Mutating an antibody against a GIY-YIG nuclease family protein

The target was a GIY-YIG nuclease family protein from Rhodohalobacter, or possibly one domain of it. The site was a largely helical surface, bordered by a strand, where tryptophans lay among charged side chains, many of them lysines.

Target sequence: MGMKRNRHIYHVYILTNRHHTVLYIGMTGKGLFRIKEHIDKVNPGFIKKYNVNKLIYMERFTEVTDAIAREKQLKKWSRKKKEWLIGKDNPEWENLFLKYTKSN

Starting antibody Fv: VH: EVQLVQSGAELKKPGESLKISCKASGYTFTDAFLVWVRQMPGEGLEWMGSIDADDSYKRYSLSFEGRVTFSVDKSTTTAYLQWSSLKVSDSAIYYCARIPISDSRNFALDPWGQGTLVTVSS VL: DIVMTQSPSSLSASVGDRVTITCRASQSIRKNLNWYQQKPGKAPKVLIYAASNLQSGIPSRFSGSGSGSHFTLTISSLQPEDFATYYCQEFLSLYPITFGQGTKVEIK

The two are predicted to dock like this:
Amino acid sequence: MGMKRNRHIYHVYILTNRHHTVLYIGMTGKGLFRIKEHIDKVNPGFIKKYNVNKLIYMERFTEVTDAIAREKQLKKWSRKKKEWLIGKDNPEWENLFLKYTKSN
Amino acid sequence: EVQLVQSGAELKKPGESLKISCKASGYTFTDAFLVWVRQMPGEGLEWMGSIDADDSYKRYSLSFEGRVTFSVDKSTTTAYLQWSSLKVSDSAIYYCARIPISDSRNFALDPWGQGTLVTVSS
Amino acid sequence: DIVMTQSPSSLSASVGDRVTITCRASQSIRKNLNWYQQKPGKAPKVLIYAASNLQSGIPSRFSGSGSGSHFTLTISSLQPEDFATYYCQEFLSLYPITFGQGTKVEIK
């Protein structure tokens, strides 16, 4: 019942490379533009090695346990299901960093 | 033909358990989410939660979390909604419905089951 | 959670009338909105998906429009079989799914 006092925002997100051959699933509580820093902390060099810098999908959560469960689910999904989910809101696979970081 | 066929009406007493079923046919069962919807007498549609038919990942609405359990059986292509202890306030019609995973980019609930009337009275 | 508000809650109209039902979301849901029809004693059925796409098999007198937070369902010429309750439903995240409270359409 004390959950109303502070709402923390968590994101589960999908990144891809330029050629859309890699799908990276992650979760963060540090906001959208800090995703690259978070990935470098958890997997040093990953973004540089795979050029995974396009944000193509994300979901917002207020409970960390829901975000963790969703991240685990998406990591186990087939590529078909991931593409289906991405296509719901981003059929052109546009880079959402350009939209959301401008909106701050 | 894509169909969801639900189990028949139930007349129960408070405190009893209940498991109702939703049998799917005419499509690849694991290429879908199953959704449970409650409709109380004379009232609107209320999302209870959803379950991924492939990996059993589920989300309950806050109103139903801890009060019901969803499950699926891939071998019989059947989804289940279960109460461990019914209350009189659980008297309602319960629908199952499908969100297909397909190339059509149509995310509507289609089809719906015919509904299962649950009556809980002393 | 997203709150979906329909208006009116009920209406009376004559056969042949143009009927408009609105649905407002508490935040932008882009085009992630479906419309359903439910007749008494029956399960709902989809009319419109993704705000404006007519479901296969649904008469062309039904149309949907809108995006963001304001949506409409229009019946261009009401028929006797259109007596029903109509629901909007958002699917922004697929978890949760939220329905509007419904609009009952009655014939005078």
């Amino acid at each position: 019942m004390g959950m109303k006092r502070n709402r923390h925002i968590y994101h589960v997100y999908i990144l891809t490379n330029r050629h859309h051959t890699v799908l990276y699933i992650g979760m963060t509580g540090k906001g959208l533009f800090r995703i690259k820093e978070h990935i470098d902390k958890v997997n040093p060099g990953f973004i540089k090695k795979y050029n995974v810098n396009k944000l193509i999908y994300m979901e917002r959560f207020t409970e960390v346990t829901d975000a963790i469960a969703r991240e685990k689910q998406l990591k186990k999904w087939s590529r078909k299901k991931k593409e289906w989910l991405i296509g719901k809101d981003n059929p052109e696979w546009e880079n959402l960093f350009l939209k959301y970081t401008k909106s701050n | 033909e894509v169909q969801l066929v639900q189990s028949g009406a139930e007349l129960k007493k408070p405190g009893e358990s209940l498991k109702i079923s939703c049998k799917a046919s005419g499509y690849t069962f694991t290429d879908a989410f199953l959704v449970w919807v409650r409709q109380m007498p004379g009232e609107g549609l209320e999302w209870m939660g959803s379950i991924d038919a492939d990996d059993s990942y589920k989300r309950y609405s806050l109103s139903f979390e801890g009060r019901v359990t969803f499950s699926v059986d891939k071998s019989t292509t059947t989804a289940y909604l279960q109460w461990s202890s019914l209350k009189v306030s659980d008297s309602a019609i319960y629908y199952c419905a499908r969100i297909p995973i397909s190339d059509s980019r149509n995310f509507a609930l289609d089809p719906w089951g015919q509904g299962t009337l649950v009556t809980v009275s002393s | 959670d997203i709150v979906m508000t329909q208006s009116p809650s009920s209406l009376s109209a004559s056969v042949g009338d143009r009927v408009t039902i609105t649905c407002r979301a508490s935040q932008s849901i882009r085009k992630n909105l479906n419309w359903y029809q439910q007749k008494p004693g029956k399960a709902p059925k989809v009319l419109i998906y993704a705000a404006s796409n007519l479901q296969s098999g649904i008469p062309s007198r039904f149309s949907g429009s809108g995006s963001g937070s304001h949506f409409t369902l229009t019946i261009s010429s009401l028929q006797p079989e259109d007596f029903a309750t109509y629901y909007c439903q958002e699917f922004l995240s697929l978890y949760p799914i939220t329905f509007g409270q419904g609009t009952k359409v009655e014939i005078k």

All structures and binding outcomes described here were predicted by computation, not measured. Antibody residues carry H: for the heavy chain or L: for the light chain, target residues have no prefix, and numbering is sequential along each chain.

In the starting model, H:Phe33, H:Ile99, H:Ile101, H:Phe107 and L:Leu94 gathered around Trp84. Salt bridges joined H:Asp31 to Lys80, H:Asp52 to Lys81 and L:Arg30 to Asp89. Each variant was made from, and compared with, the best design so far, called the parent.

The first variant changed L:arginine 30 to tyrosine in CDR-L1, where the arginine lay against Asp89 and paired with its charge. The mutation was computed to be strongly unfavorable and was dropped. No reliable binding pose emerged. Tyrosine cannot form a salt bridge, so the lost positive charge was a likely cause.

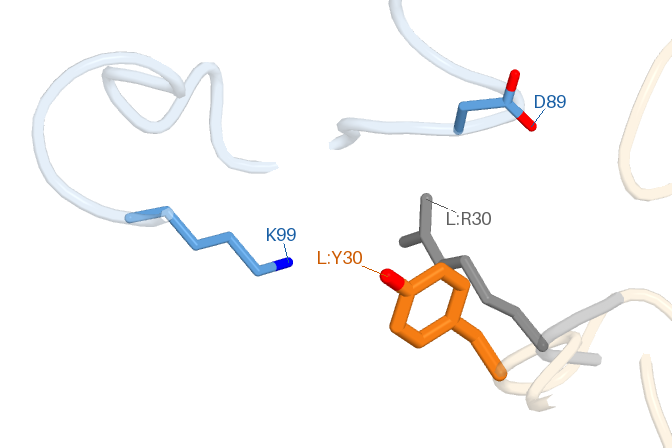
L:arginine 30 to tyrosine, with the old side chain in gray, the new one in orange, and target residues Asp89 and Lys99 in blue. These views use one predicted model apiece and draw its polar contacts as dashes; the text follows the consensus of the predictions, so the two can differ.

Next came L:tyrosine 95 to isoleucine in CDR-L3, replacing a ring that only grazed Arg70 and Gln73. This was computed to be favorable, and the variant became the parent. The backbone of L:Ile95 hydrogen-bonded to both residues, and neighboring L:Leu94 gained contact with Leu85. The smaller, branched side chain probably let the loop settle closer to the target.

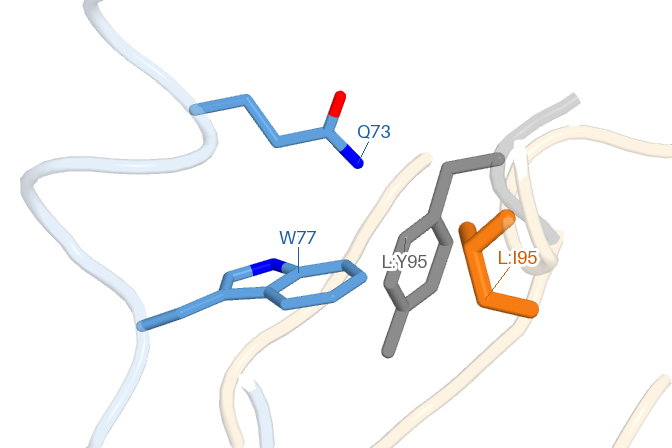
L:tyrosine 95 to isoleucine, shown with Gln73 and Trp77.

One variant combined L:arginine 30 to histidine with L:leucine 94 to asparagine. The arginine bridged to Asp89, despite the nearby positive charge of Lys88, while the leucine rested on Trp84, Leu85 and Lys88. Together they were computed to be highly unfavorable, so the parent stayed. The antibody could not be placed with confidence. Histidine is mostly neutral and asparagine is polar, so losing the salt bridge, the hydrophobic packing or both could have been responsible.

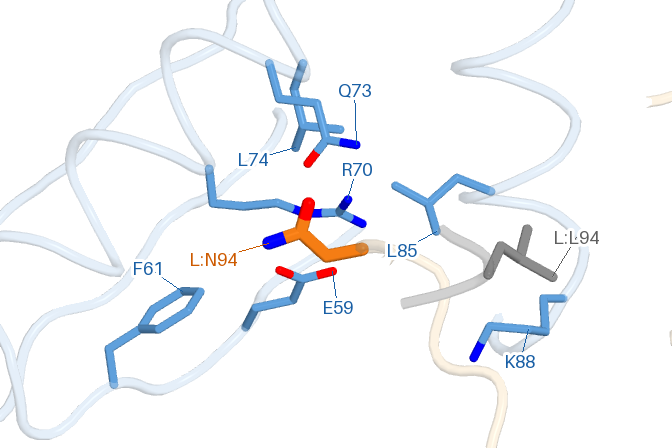
L:leucine 94 to asparagine, among target residues including Leu74, Leu85 and Lys88.

In the heavy chain, H:phenylalanine 33 to tyrosine in CDR-H1 was paired with H:arginine 59 to lysine in CDR-H2. The phenylalanine lay against Lys81 and Trp84, and the arginine hydrogen-bonded to Gln73. The pair was computed to be strongly unfavorable and was discarded. There was no dependable model of the complex. An added hydroxyl may have fitted poorly in a packed spot, or the shorter lysine may have missed Gln73.

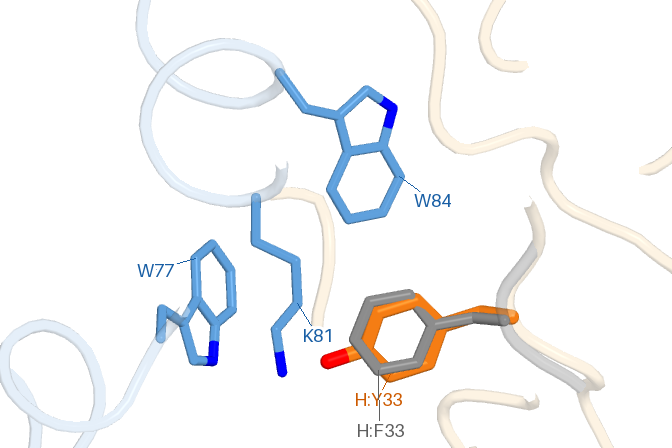
H:phenylalanine 33 to tyrosine, shown with Trp77, Lys81 and Trp84.

Another variant joined H:serine 102 to tyrosine in CDR-H3 with L:asparagine 32 to glutamine in CDR-L1. The serine just brushed Trp84, whereas the asparagine contacted Lys88 and hydrogen-bonded to Asp89. Computed to be very unfavorable, this combination was set aside. Its pose was uncertain. Both replacements were larger, so crowding near Trp84 or a displaced amide near Asp89 was plausible.

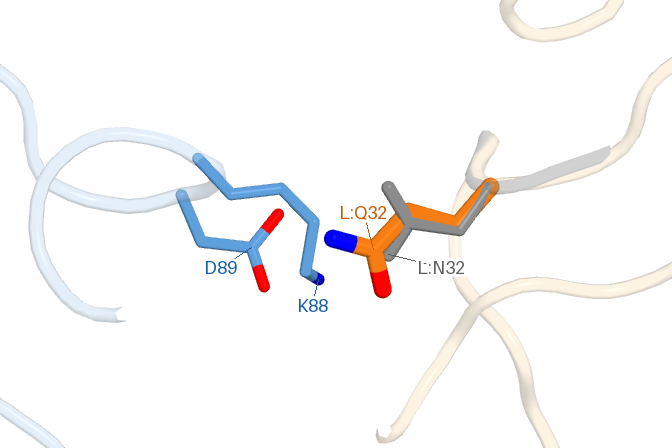
L:asparagine 32 to glutamine, shown with Lys88 and Asp89.

H:serine 102 to glycine was then tried alongside L:isoleucine 29 to valine in CDR-L1. The serine lay at the fringe of Trp84, and the isoleucine had no consistent target contact. The variant was computed to be favorable, and both mutations were carried forward. The contacts did not explain the gain, since glycine still only skimmed Trp84 and valine made no lasting contact. Neither mutation could be credited alone.

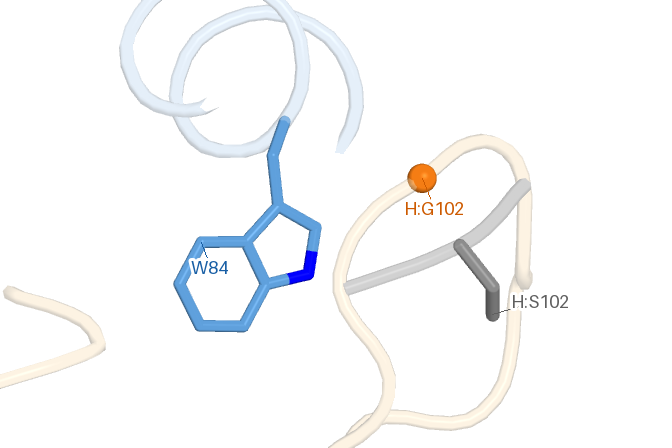
H:serine 102 to glycine, shown with Trp84.

Back in CDR-L3, L:serine 93 to phenylalanine altered a residue whose backbone hydrogen-bonded to Arg70. The change was computed to be favorable and entered the parent. L:Phe93 kept that bond and laid its ring against Glu59, Phe61 and Arg70, probably covering surface that serine was too small to reach. Elsewhere, H:Asp54 gained a salt bridge to Lys80, and H:Tyr57 gained a hydrogen bond to Trp77 and contact with Lys81.

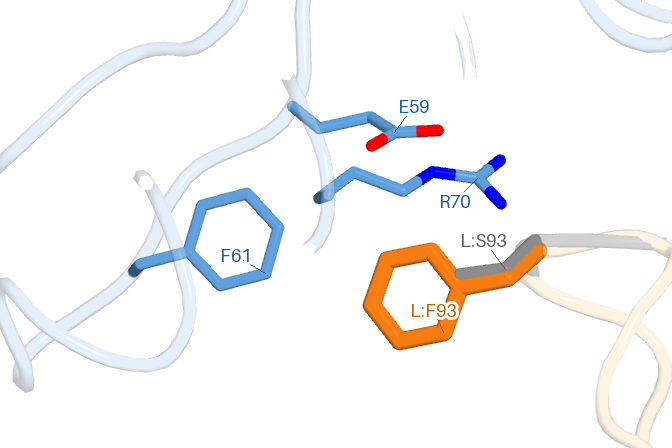
L:serine 93 to phenylalanine, shown with Glu59, Phe61 and Arg70.

The next variant carried H:aspartate 31 to glutamate in CDR-H1 and H:isoleucine 101 to threonine in CDR-H3. The aspartate formed a salt bridge with Lys80, and the isoleucine touched Lys80 and Trp84. The result was computed to be neutral, leaving the parent in place. Glutamate scarcely reached Lys80, and threonine kept only the Trp84 contact. H:Asp54, which also paired with Lys80 in the parent, may have made these losses tolerable.

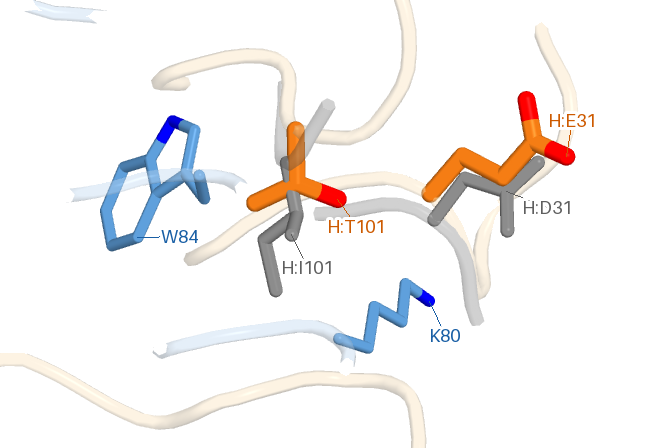
H:aspartate 31 to glutamate and H:isoleucine 101 to threonine, shown with Lys80 and Trp84.

L:isoleucine 95 to lysine replaced a residue that now leaned on Trp77 as well as making backbone bonds to Arg70 and Gln73. Lysine was computed to be strongly unfavorable and was not kept. No convincing pose was found. A positive charge probably suited neither the nonpolar face of Trp77 nor the neighborhood of Arg70.

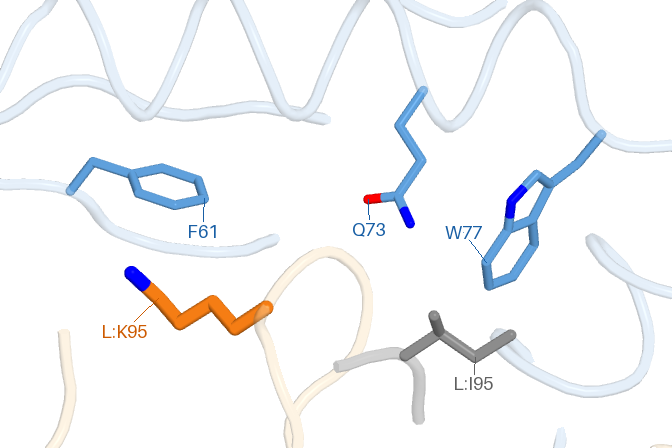
L:isoleucine 95 to lysine, shown with Phe61, Gln73 and Trp77.

In the same loop, L:phenylalanine 91 to glutamate exchanged a ring resting on Lys88 for an acid. It was computed to be highly unfavorable, and phenylalanine stayed. The complex could not be modelled reliably. Although glutamate can pair with lysine, lysine also has a long hydrocarbon stem, and this position apparently needed nonpolar packing more than an opposite charge.

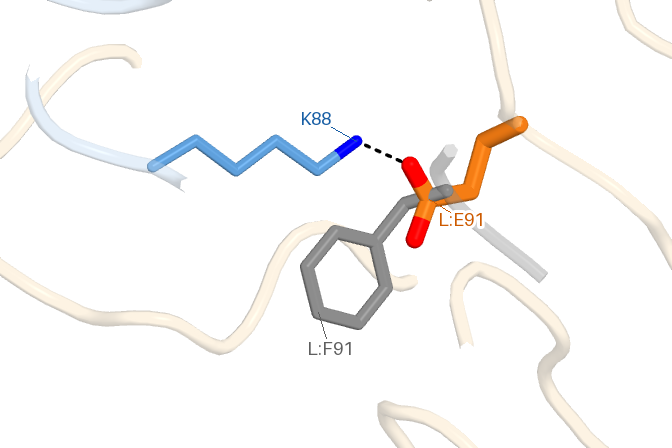
L:phenylalanine 91 to glutamate, shown with Lys88.

H:glycine 102 to alanine added a methyl group where glycine lightly touched Trp84. The mutation was computed to be neutral, and the parent kept glycine. Alanine made no persistent target contact. This suggested that the earlier gain did not depend on the unusual flexibility of glycine.

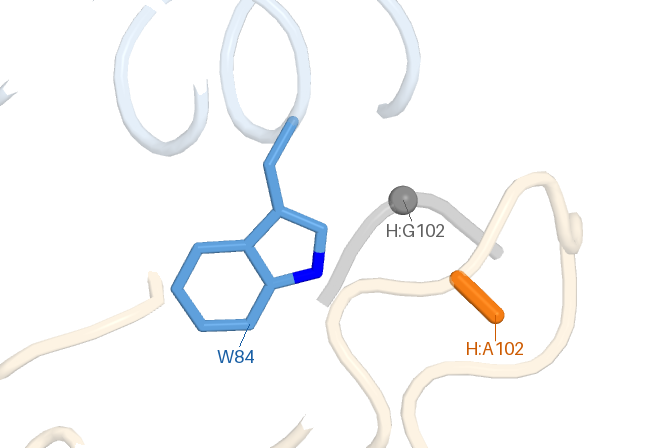
H:glycine 102 to alanine, shown with Trp84.

H:arginine 59 to valine shortened the CDR-H2 side chain that hydrogen-bonded to Gln73. This was computed to make little difference and was not adopted. Valine hardly met Gln73, and L:Ile95 lost its bond to that residue. L:Arg30 lost a hydrogen bond to the Met58 backbone but also escaped the like charge of Lys88. The H:Arg59 bond thus seemed dispensable, casting suspicion on H:Tyr33 in the earlier pair without proving it responsible.

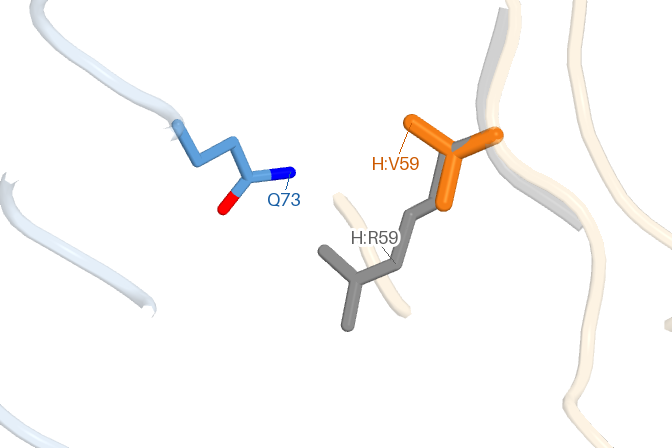
H:arginine 59 to valine, shown with Gln73.

L:phenylalanine 93 to proline changed the residue that covered Glu59, Phe61 and Arg70 and bonded to Arg70 through its backbone. Proline was computed to be strongly unfavorable, so the parent stood. The variant gave no trustworthy pose. Proline removed the aromatic surface and, by restricting the backbone, may also have distorted CDR-L3.

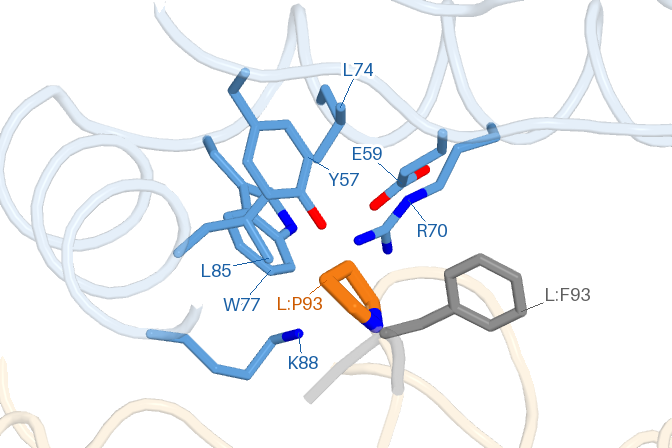
L:phenylalanine 93 to proline, among target residues including Glu59, Arg70 and Leu74.

Beside it, L:leucine 94 to threonine altered the side chain nestled against Trp84, Leu85 and Lys88. The variant was computed to be very unfavorable and was dropped. Its placement on the target was unresolved. Threonine, like the asparagine tried earlier, is smaller and more polar than leucine, which suggested a need for hydrophobic bulk here.

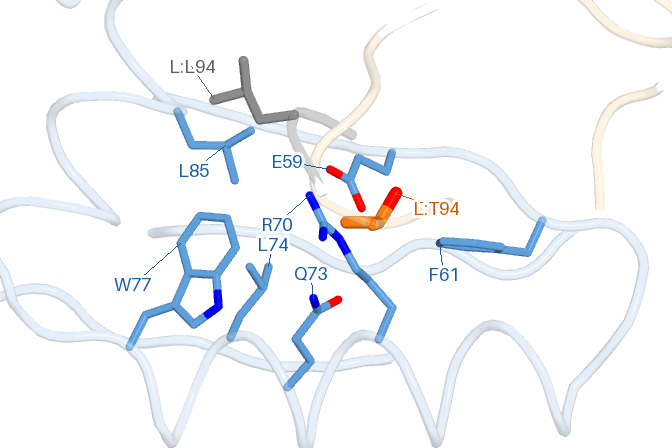
L:leucine 94 to threonine, among target residues including Leu74, Trp77 and Leu85.

In CDR-H2, H:tyrosine 57 to arginine replaced a residue that hydrogen-bonded to Gln73 and Trp77 and lay against Trp77 and Lys81. The mutation was computed to be unfavorable, and tyrosine was retained. Arginine instead contacted Lys76, bringing like charges together. H:Ile101 gained contact with Lys81, but H:Thr30 and H:Asp54 lost their links to Lys80, and H:Arg59 its bond to Gln73. Repulsion and lost aromatic packing probably both contributed.

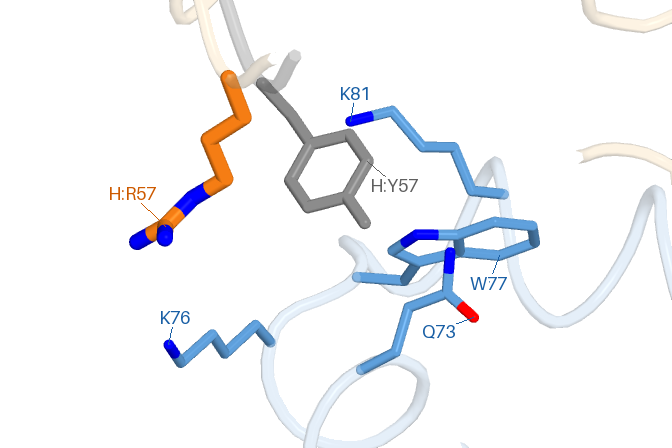
H:tyrosine 57 to arginine, shown with Gln73, Lys76, Trp77 and Lys81.

The best design carried H:serine 102 to glycine, L:isoleucine 29 to valine, L:serine 93 to phenylalanine and L:tyrosine 95 to isoleucine. It was computed to be far more favorable than the start, with moderate confidence in its predicted interface.

Final sequence: VH: EVQLVQSGAELKKPGESLKISCKASGYTFTDAFLVWVRQMPGEGLEWMGSIDADDSYKRYSLSFEGRVTFSVDKSTTTAYLQWSSLKVSDSAIYYCARIPIGDSRNFALDPWGQGTLVTVSS VL: DIVMTQSPSSLSASVGDRVTITCRASQSVRKNLNWYQQKPGKAPKVLIYAASNLQSGIPSRFSGSGSGSHFTLTISSLQPEDFATYYCQEFLFLIPITFGQGTKVEIK

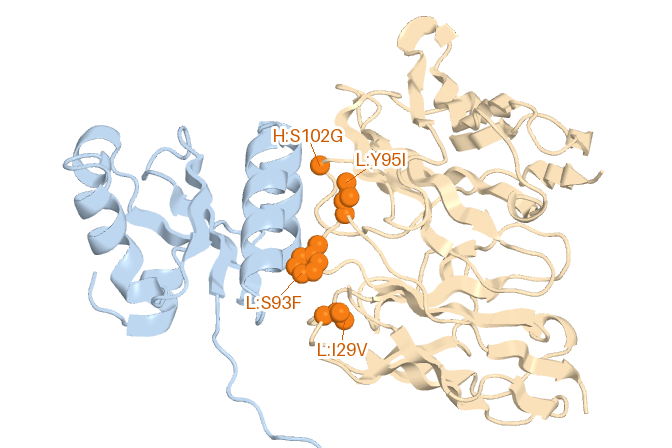
The whole final complex, with the target in pale blue, the antibody in pale orange and side chains that differ from the start as orange spheres.

Overall, the predictions favored nonpolar cover for Trp84 and the stem of Lys88, supplied by H:Phe33, H:Ile99, H:Ile101, H:Phe107, L:Phe91 and L:Leu94. They preferred an aromatic ring at L:93 against Phe61, a compact hydrophobic residue at L:95 and tyrosine at H:57 beside Trp77, with the CDR-L3 backbone bonding to Arg70 and Gln73. Around this core they favored heavy-chain aspartates facing Lys80 and Lys81, and L:Arg30 and L:Asn32 facing Asp89. H:31, H:59, H:101 and H:102 tolerated some change. The predictions argued against positive charge at H:57 or L:95, acidic or polar replacements at L:91 or L:94, proline at L:93, and giving up the arginine at L:30.